The target is a DUF739 family protein from Bacillota, and the sequence used may represent only one domain of it.

Target sequence: MKTNKLKGKITETKKNYLDCAKALNISTTSFSNKINGKSSFKVEEAVKLSKYLNLSYDEKVDIFLS

Its site is largely helical, with nonpolar side chains such as V43, A46, V47, V61, F64 and L65 lying among Y57 and the charged E44, K48, K51, D58 and K60. The binder was an antibody Fv.

Starting design: VH: QVQLQESGPGLVKPSETLSLTCTVSGGSSSAGYYLWGWIRQPPGKGLEWIGSILFGEDTDYNPSLKSRVTISVDTSKNQFSLKMNSMTAADTAVYYCARNAGEGGSGLLFVILQAFAYWGQGTLVTVSS VL: QSALTQPPSVSGAPGQRVAISCTGSSANFGGGGRVHWYQQLPRTAPKLLIYGNSKRPSGVPDRFSGSQSGTSASLVITGLQPEDEADYFCQSFDSSLEAIVFGTGTKVTVL

The prefixes H: and L: mark the antibody's heavy and light chains, and unprefixed residues belong to the target. Numbering is sequential along each chain rather than by an antibody scheme. Each variant was built on the baseline, the best design up to that point, and compared with it. Every structure and binding effect described here was computed, and none was measured.

## Variant 1: H:L113K + L:R34L

By the model, H:L113K + L:R34L made the antibody far less likely to bind. H:L113 in CDR-H3 had rested against L65, while L:R34 in CDR-L1 had only grazed Y57. The variant could not be placed reliably on the target. Charging a nonpolar contact may have been costly, but the loss of the arginine could also have contributed.

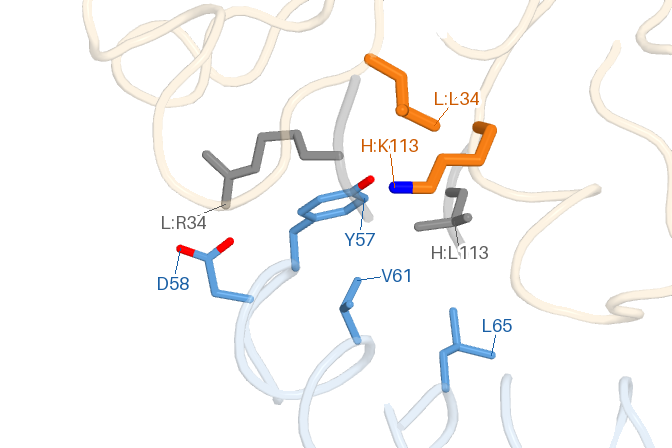
H:L113K + L:R34L is shown near Y57, D58, V61 and L65, with old side chains in gray, new ones in orange and target residues in blue. These views use one predicted model apiece and draw its polar contacts as dashes; the description keeps to bonds found in a majority of the models.

## Variant 2: H:L113D

H:L113D alone sharply lowered the predicted likelihood of binding. The leucine's contact with L65 gave way to no dependable pose. A carboxylate is costly to remove from water unless it finds a polar partner, and in this background the aspartate presumably lacked adequate compensation.

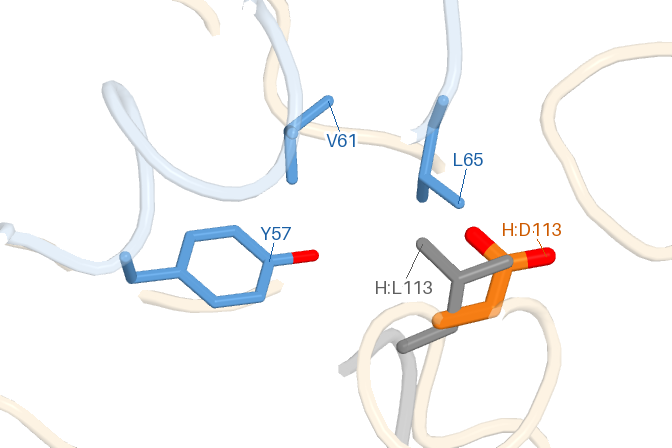
H:L113D is shown with Y57, V61 and L65.

## Variant 3: H:L54M

With H:L54M, the model found binding about as likely as before, and the baseline stood. Leucine and methionine at this CDR-H2 position both lay against V47. The contact appeared to accept a branched or an unbranched nonpolar side chain of similar size.

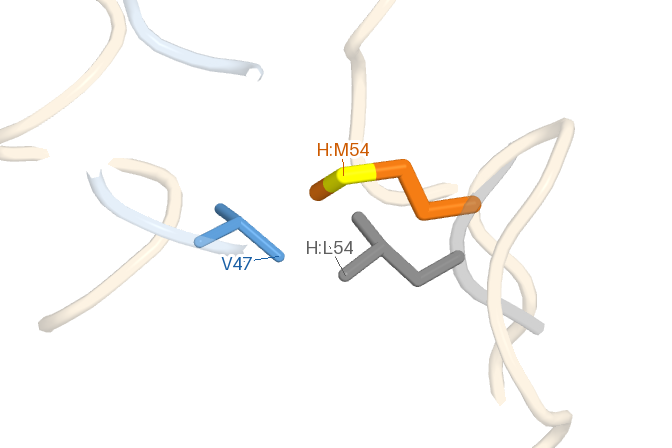
H:L54M is shown beside V47.

## Variant 4: L:S95F

The L:S95F variant was much less likely to bind, according to the model. The CDR-L3 serine had brushed D58, and with phenylalanine there the complex became uncertain. A bulky ring may have crowded this edge of the site, and it offered no hydroxyl to an acidic neighbor.

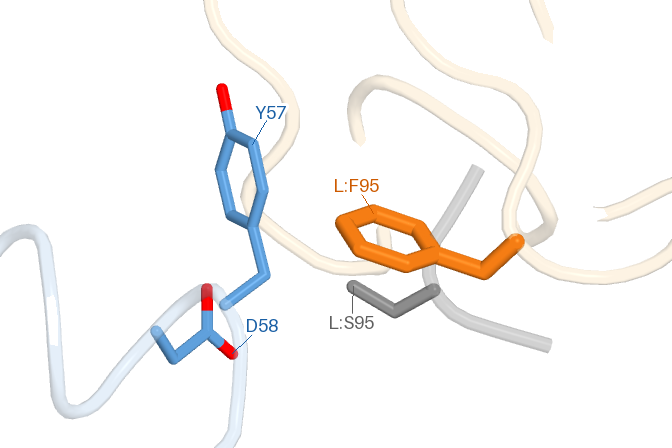
L:S95F is shown with Y57 and D58.

## Variant 5: H:L113M

H:L113M left the design less likely to bind in the model. Methionine preserved the contact with L65, but nearby H:L108 lost its contact with F64. Keeping nonpolar character was thus not enough, perhaps because the new shape altered how CDR-H3 settled on the target.

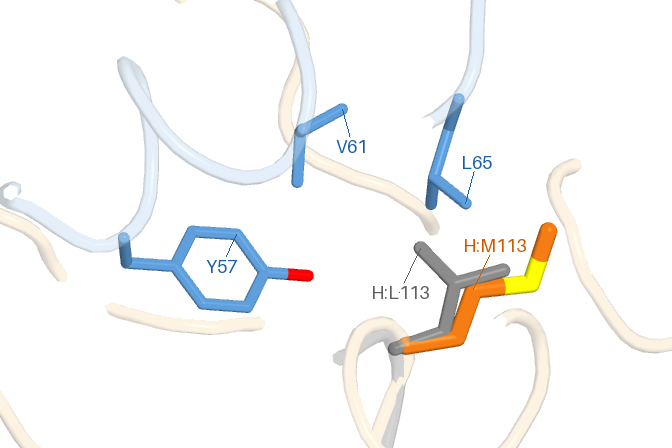
H:L113M is shown with Y57, V61 and L65.

## Variant 6: H:L109M

The model judged H:L109M more likely to bind, and it entered the baseline. This CDR-H3 residue touched L65 both before and after, so the contacts alone did not explain the gain. The flexible methionine may have followed the surface of L65 more closely than the branched leucine had.

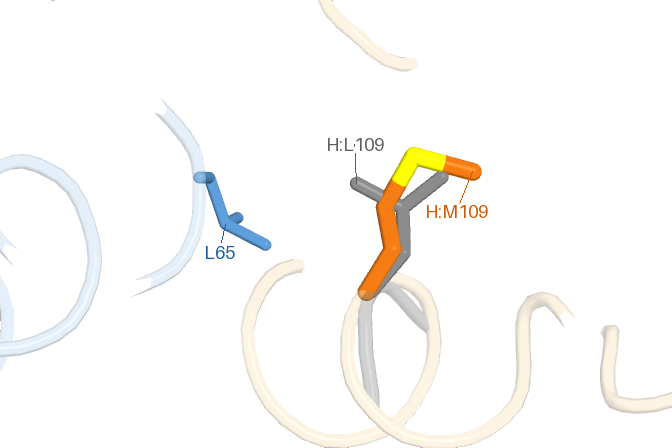
H:L109M is shown beside L65.

## Variant 7: H:L108M + L:F93Q

Predicted binding became less likely with H:L108M + L:F93Q. In CDR-H3, methionine kept the leucine's contacts with A46 and F64 and also reached V43. In CDR-L3, glutamine still met Y57, as phenylalanine had. Trading a nonpolar ring for a polar amide may have outweighed the extra reach, although the two effects could not be separated.

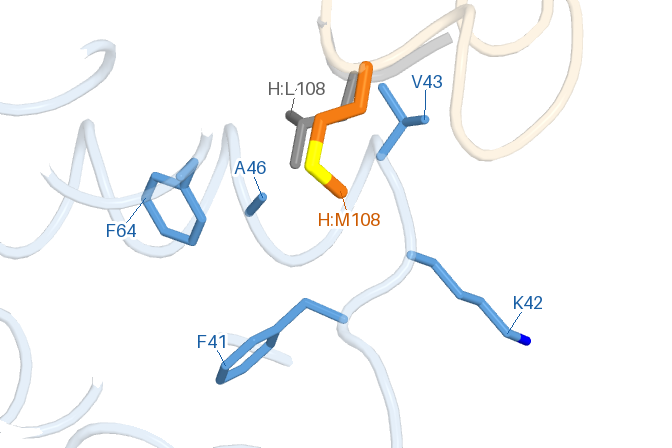
H:L108M is shown with F41, K42, V43, A46 and F64.

## Variant 8: H:I112L + L:G32R

H:I112L + L:G32R was less likely to bind, by the model. H:I112 in CDR-H3 had spanned K60, V61, F64 and L65. Leucine let go of V61, and H:L108 lost F64 as well. In CDR-L1, where glycine had skimmed V61, arginine contacted D58 and V61 and formed a salt bridge with D62, but also approached the like-charged K5. Poorer packing or repulsion may have offset the new ion pair.

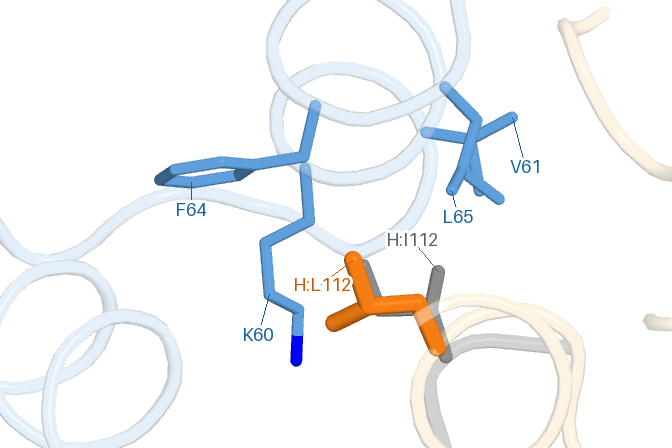
H:I112L is shown with K60, V61, F64 and L65.

## Variant 9: L:G32I + L:F93G

A large drop in the modelled chance of binding followed L:G32I + L:F93G. Isoleucine turned a glancing contact with V61 into a fuller one, whereas glycine at L:93 no longer held Y57. Losing the ring was a plausible cause, though replacing L:G32 might also have strained its loop.

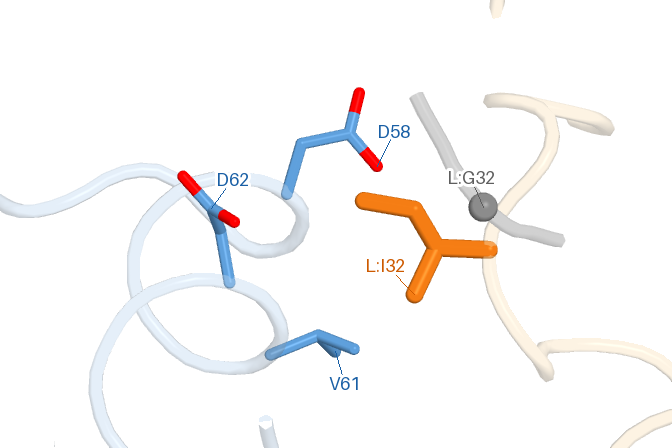
L:G32I is shown with D58, V61 and D62.

## Variant 10: L:R34K + L:F93V

L:R34K + L:F93V left the predicted likelihood of binding essentially unchanged and was not adopted. In the baseline, L:R34 now lay against both Y57 and V61, and lysine retained only V61. Valine took over the phenylalanine's contact with Y57. This suggested that L:93 did not need an aromatic ring, and that a smaller nonpolar group could serve.

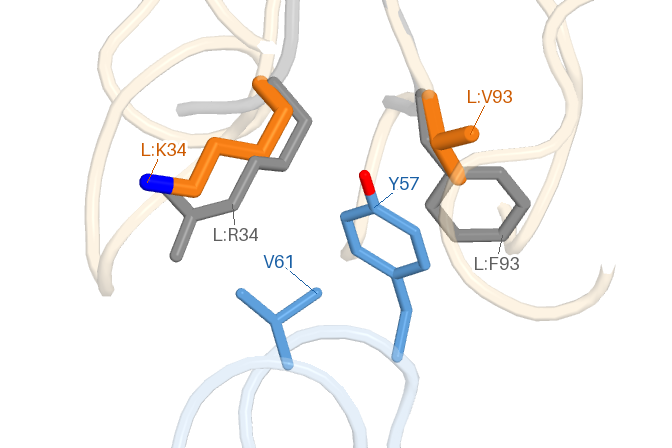
L:R34K + L:F93V is shown with Y57 and V61.

## Variant 11: H:L108E + L:S95T

The model rated H:L108E + L:S95T far less likely to bind. H:L108 had sat against A46 and F64, and L:S95 at the fringe of D58, but no trustworthy arrangement emerged for the variant. Placing a carboxylate on a nonpolar patch seemed the likelier problem, although the conservative threonine substitution was not tested alone.

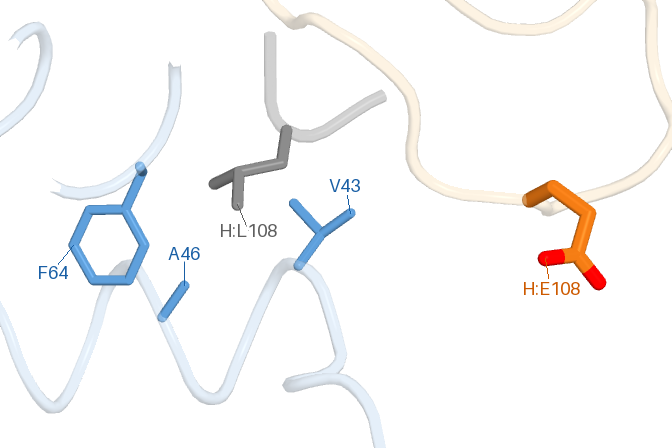
H:L108E is shown with V43, A46 and F64, with the variant laid onto the baseline's pose.

## Variant 12: H:L108W + H:L113N

With H:L108W + H:L113N, binding was predicted to be much less likely. The two leucines had covered A46, F64 and L65 between them, and their replacement left the binding mode unresolved. Tryptophan may have been too large for its space, while asparagine removed nonpolar surface beside L65.

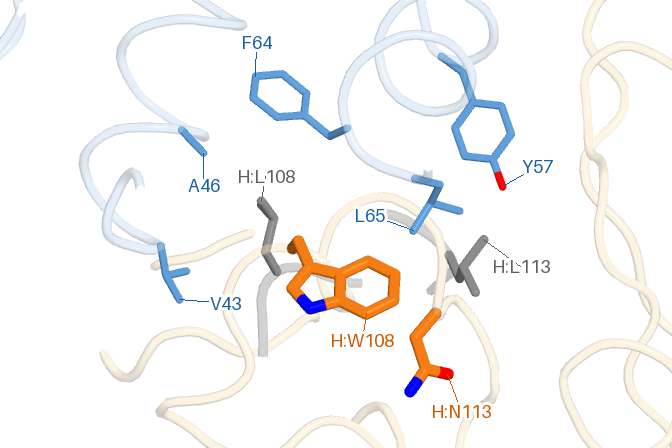
H:L108W + H:L113N is shown with V43, A46, Y57, F64 and L65.

## Variant 13: H:L108F + H:I112E

H:L108F + H:I112E also fell far below the baseline in predicted likelihood of binding. Both original residues had touched F64, with H:L108 extending to A46 and H:I112 to K60, V61 and L65. The model found no convincing complex. Glutamate might in principle have paired with K60, but its other neighbors would have been nonpolar, and the rigid phenylalanine may have fitted poorly too.

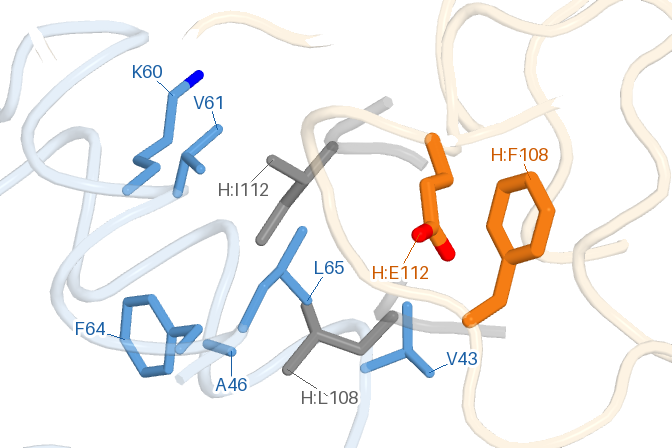
H:L108F + H:I112E is shown with V43, A46, K60, V61, F64 and L65, with the variant laid onto the baseline's pose.

## Variant 14: L:R34G + L:F93G

By the model, L:R34G + L:F93G was far less likely to bind. Both side chains had met Y57, and the arginine had also covered V61. Without them the pose was indeterminate. Two glycines probably stripped away much of the light chain's support for Y57 and may have loosened both loops.

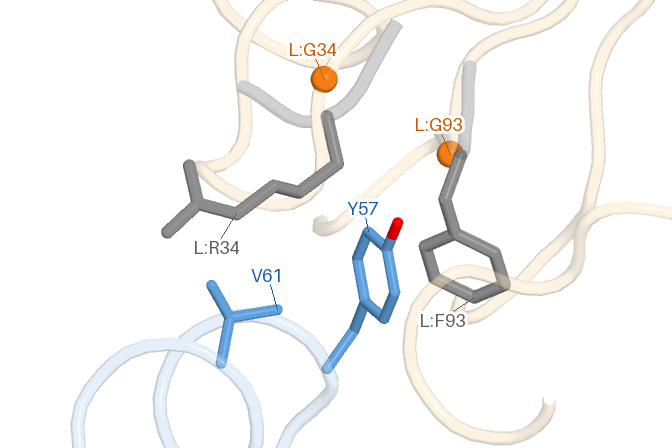
L:R34G + L:F93G is shown with Y57 and V61.

## Variant 15: H:D58I + H:A115I

H:D58I + H:A115I raised the modelled likelihood of binding, and both substitutions were carried forward. In CDR-H2, H:D58 had formed a salt bridge with K51, and isoleucine instead leaned on V47. H:115 in CDR-H3 made no lasting target contact as either residue.

The wider interface shifted. H:V111 gained V43, H:L113 gained Y57, and H:E57 moved near the like-charged E44. Contacts of H:Y33 with E44, H:F55 with V47 and H:I112 with V61 disappeared. Nonpolar packing may have been worth more than the salt bridge, but an indirect effect of H:A115I on loop shape was also possible.

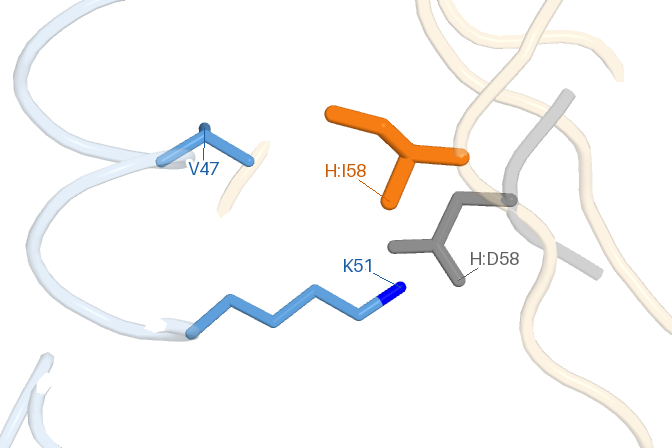
H:D58I is shown with V47 and K51.

## Variant 16: H:L113D + L:G30R

The combination H:L113D + L:G30R was more likely to bind, by the model, and became the baseline. H:L113 had touched Y57 and L65, whereas aspartate made a hydrogen bond to Y57. In CDR-L1, arginine replaced a marginal glycine contact with a salt bridge to the target's D58. L:R34 also gained a hydrogen bond to Y57. H:I112 exchanged F64 for Y57, H:F55 recovered V47, and H:E57 moved away from E44.

The same aspartate had been strongly unfavorable in variant 2. Here the intervening substitutions or the new arginine may have positioned it to find a polar partner, although neither member of the pair could be credited alone.

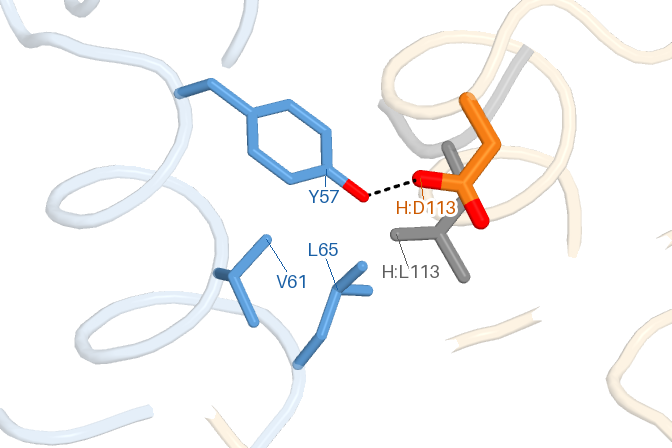
H:L113D is shown with Y57, V61 and L65.

## Variant 17: H:I58D + L:R30S

H:I58D + L:R30S reduced the predicted chance of binding. H:I58 by now lay along K48 and K51, and aspartate restored the K51 salt bridge while losing K48. At L:30, serine replaced the salt bridge to the target's D58 with a hydrogen bond. Lysine has a long hydrocarbon stem, which may explain why isoleucine suited this surface, but the loss could equally have come from removing the arginine.

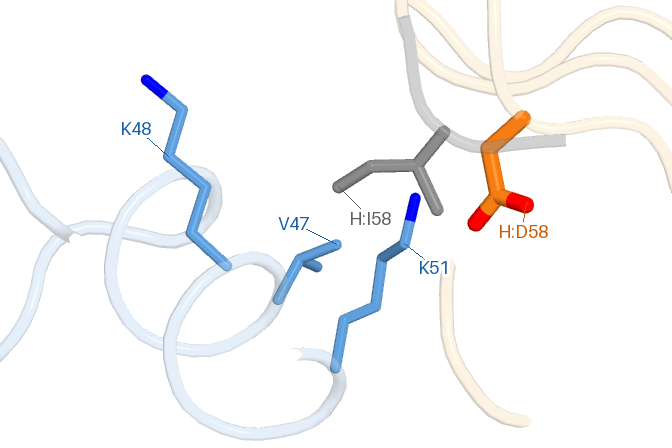
H:I58D is shown with V47, K48 and K51.

## Variant 18: H:I112L + L:G33I

The model found H:I112L + L:G33I less likely to bind. Leucine kept L65 but exchanged the isoleucine's contact with Y57 for one with K60, while H:L108 picked up L65. L:33 in CDR-L1 had no persistent target contact before or after. As in variant 8, isoleucine's branching may have fitted better, but in both cases a light-chain glycine had also been replaced.

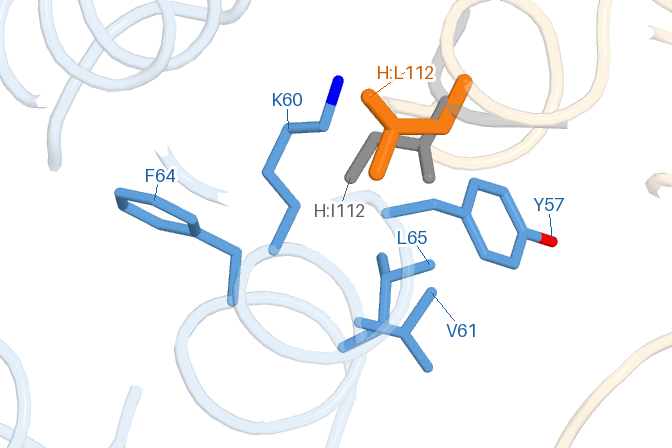
H:I112L is shown with Y57, K60, V61, F64 and L65.

## The resulting design

The best design was variant 16, carrying H:D58I + H:L109M + H:L113D + H:A115I + L:G30R. It was predicted to be far more likely to bind than the starting antibody, and its interface was modelled with confidence.

Final design: VH: QVQLQESGPGLVKPSETLSLTCTVSGGSSSAGYYLWGWIRQPPGKGLEWIGSILFGEITDYNPSLKSRVTISVDTSKNQFSLKMNSMTAADTAVYYCARNAGEGGSGLMFVIDQIFAYWGQGTLVTVSS VL: QSALTQPPSVSGAPGQRVAISCTGSSANFRGGGRVHWYQQLPRTAPKLLIYGNSKRPSGVPDRFSGSQSGTSASLVITGLQPEDEADYFCQSFDSSLEAIVFGTGTKVTVL

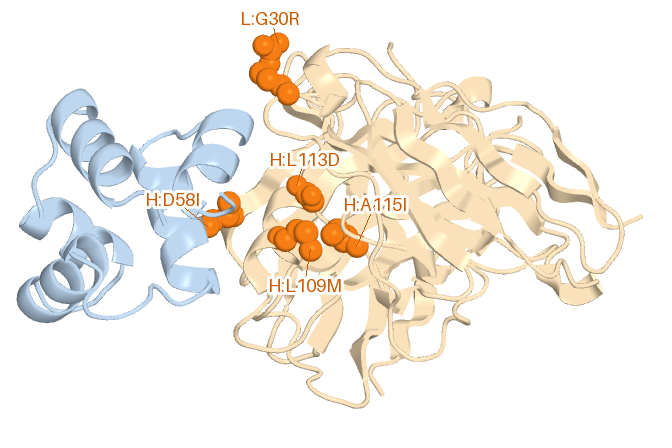
The final complex is shown with the target in pale blue, the binder in pale orange and the side chains that differ from the start as orange spheres.

## What the target asks of a binder

The predictions favored a nonpolar center supplied by CDR-H3: leucine at H:108 against V43, A46 and F64, methionine at H:109 against L65, valine at H:111 against V43, and isoleucine at H:112 against Y57 and L65. CDR-H2 extended this surface, with H:F55 and either leucine or methionine at H:54 covering V47. H:I58 lay along K48 and K51, and H:E57 formed a salt bridge with K48.

Around Y57, the model favored a mixture of packing and hydrogen bonds. L:93 was best kept nonpolar, as phenylalanine or, alongside L:R34K, valine. L:R34 and H:D113 supplied the hydrogen bonds, and L:R30 paired with the neighboring D58 of the target. Aspartate at H:113 was favored only in the later background with L:R30, so it should not be transferred in isolation.

The predictions argued against a bulky ring at L:95 and, from combined substitutions only, against acidic residues at H:108 or H:112, aromatic residues at H:108, and glycine at L:93. A new salt bridge did not by itself ensure a predicted gain. Charged groups fared best where they had a specific partner and the nonpolar contacts around them were largely preserved.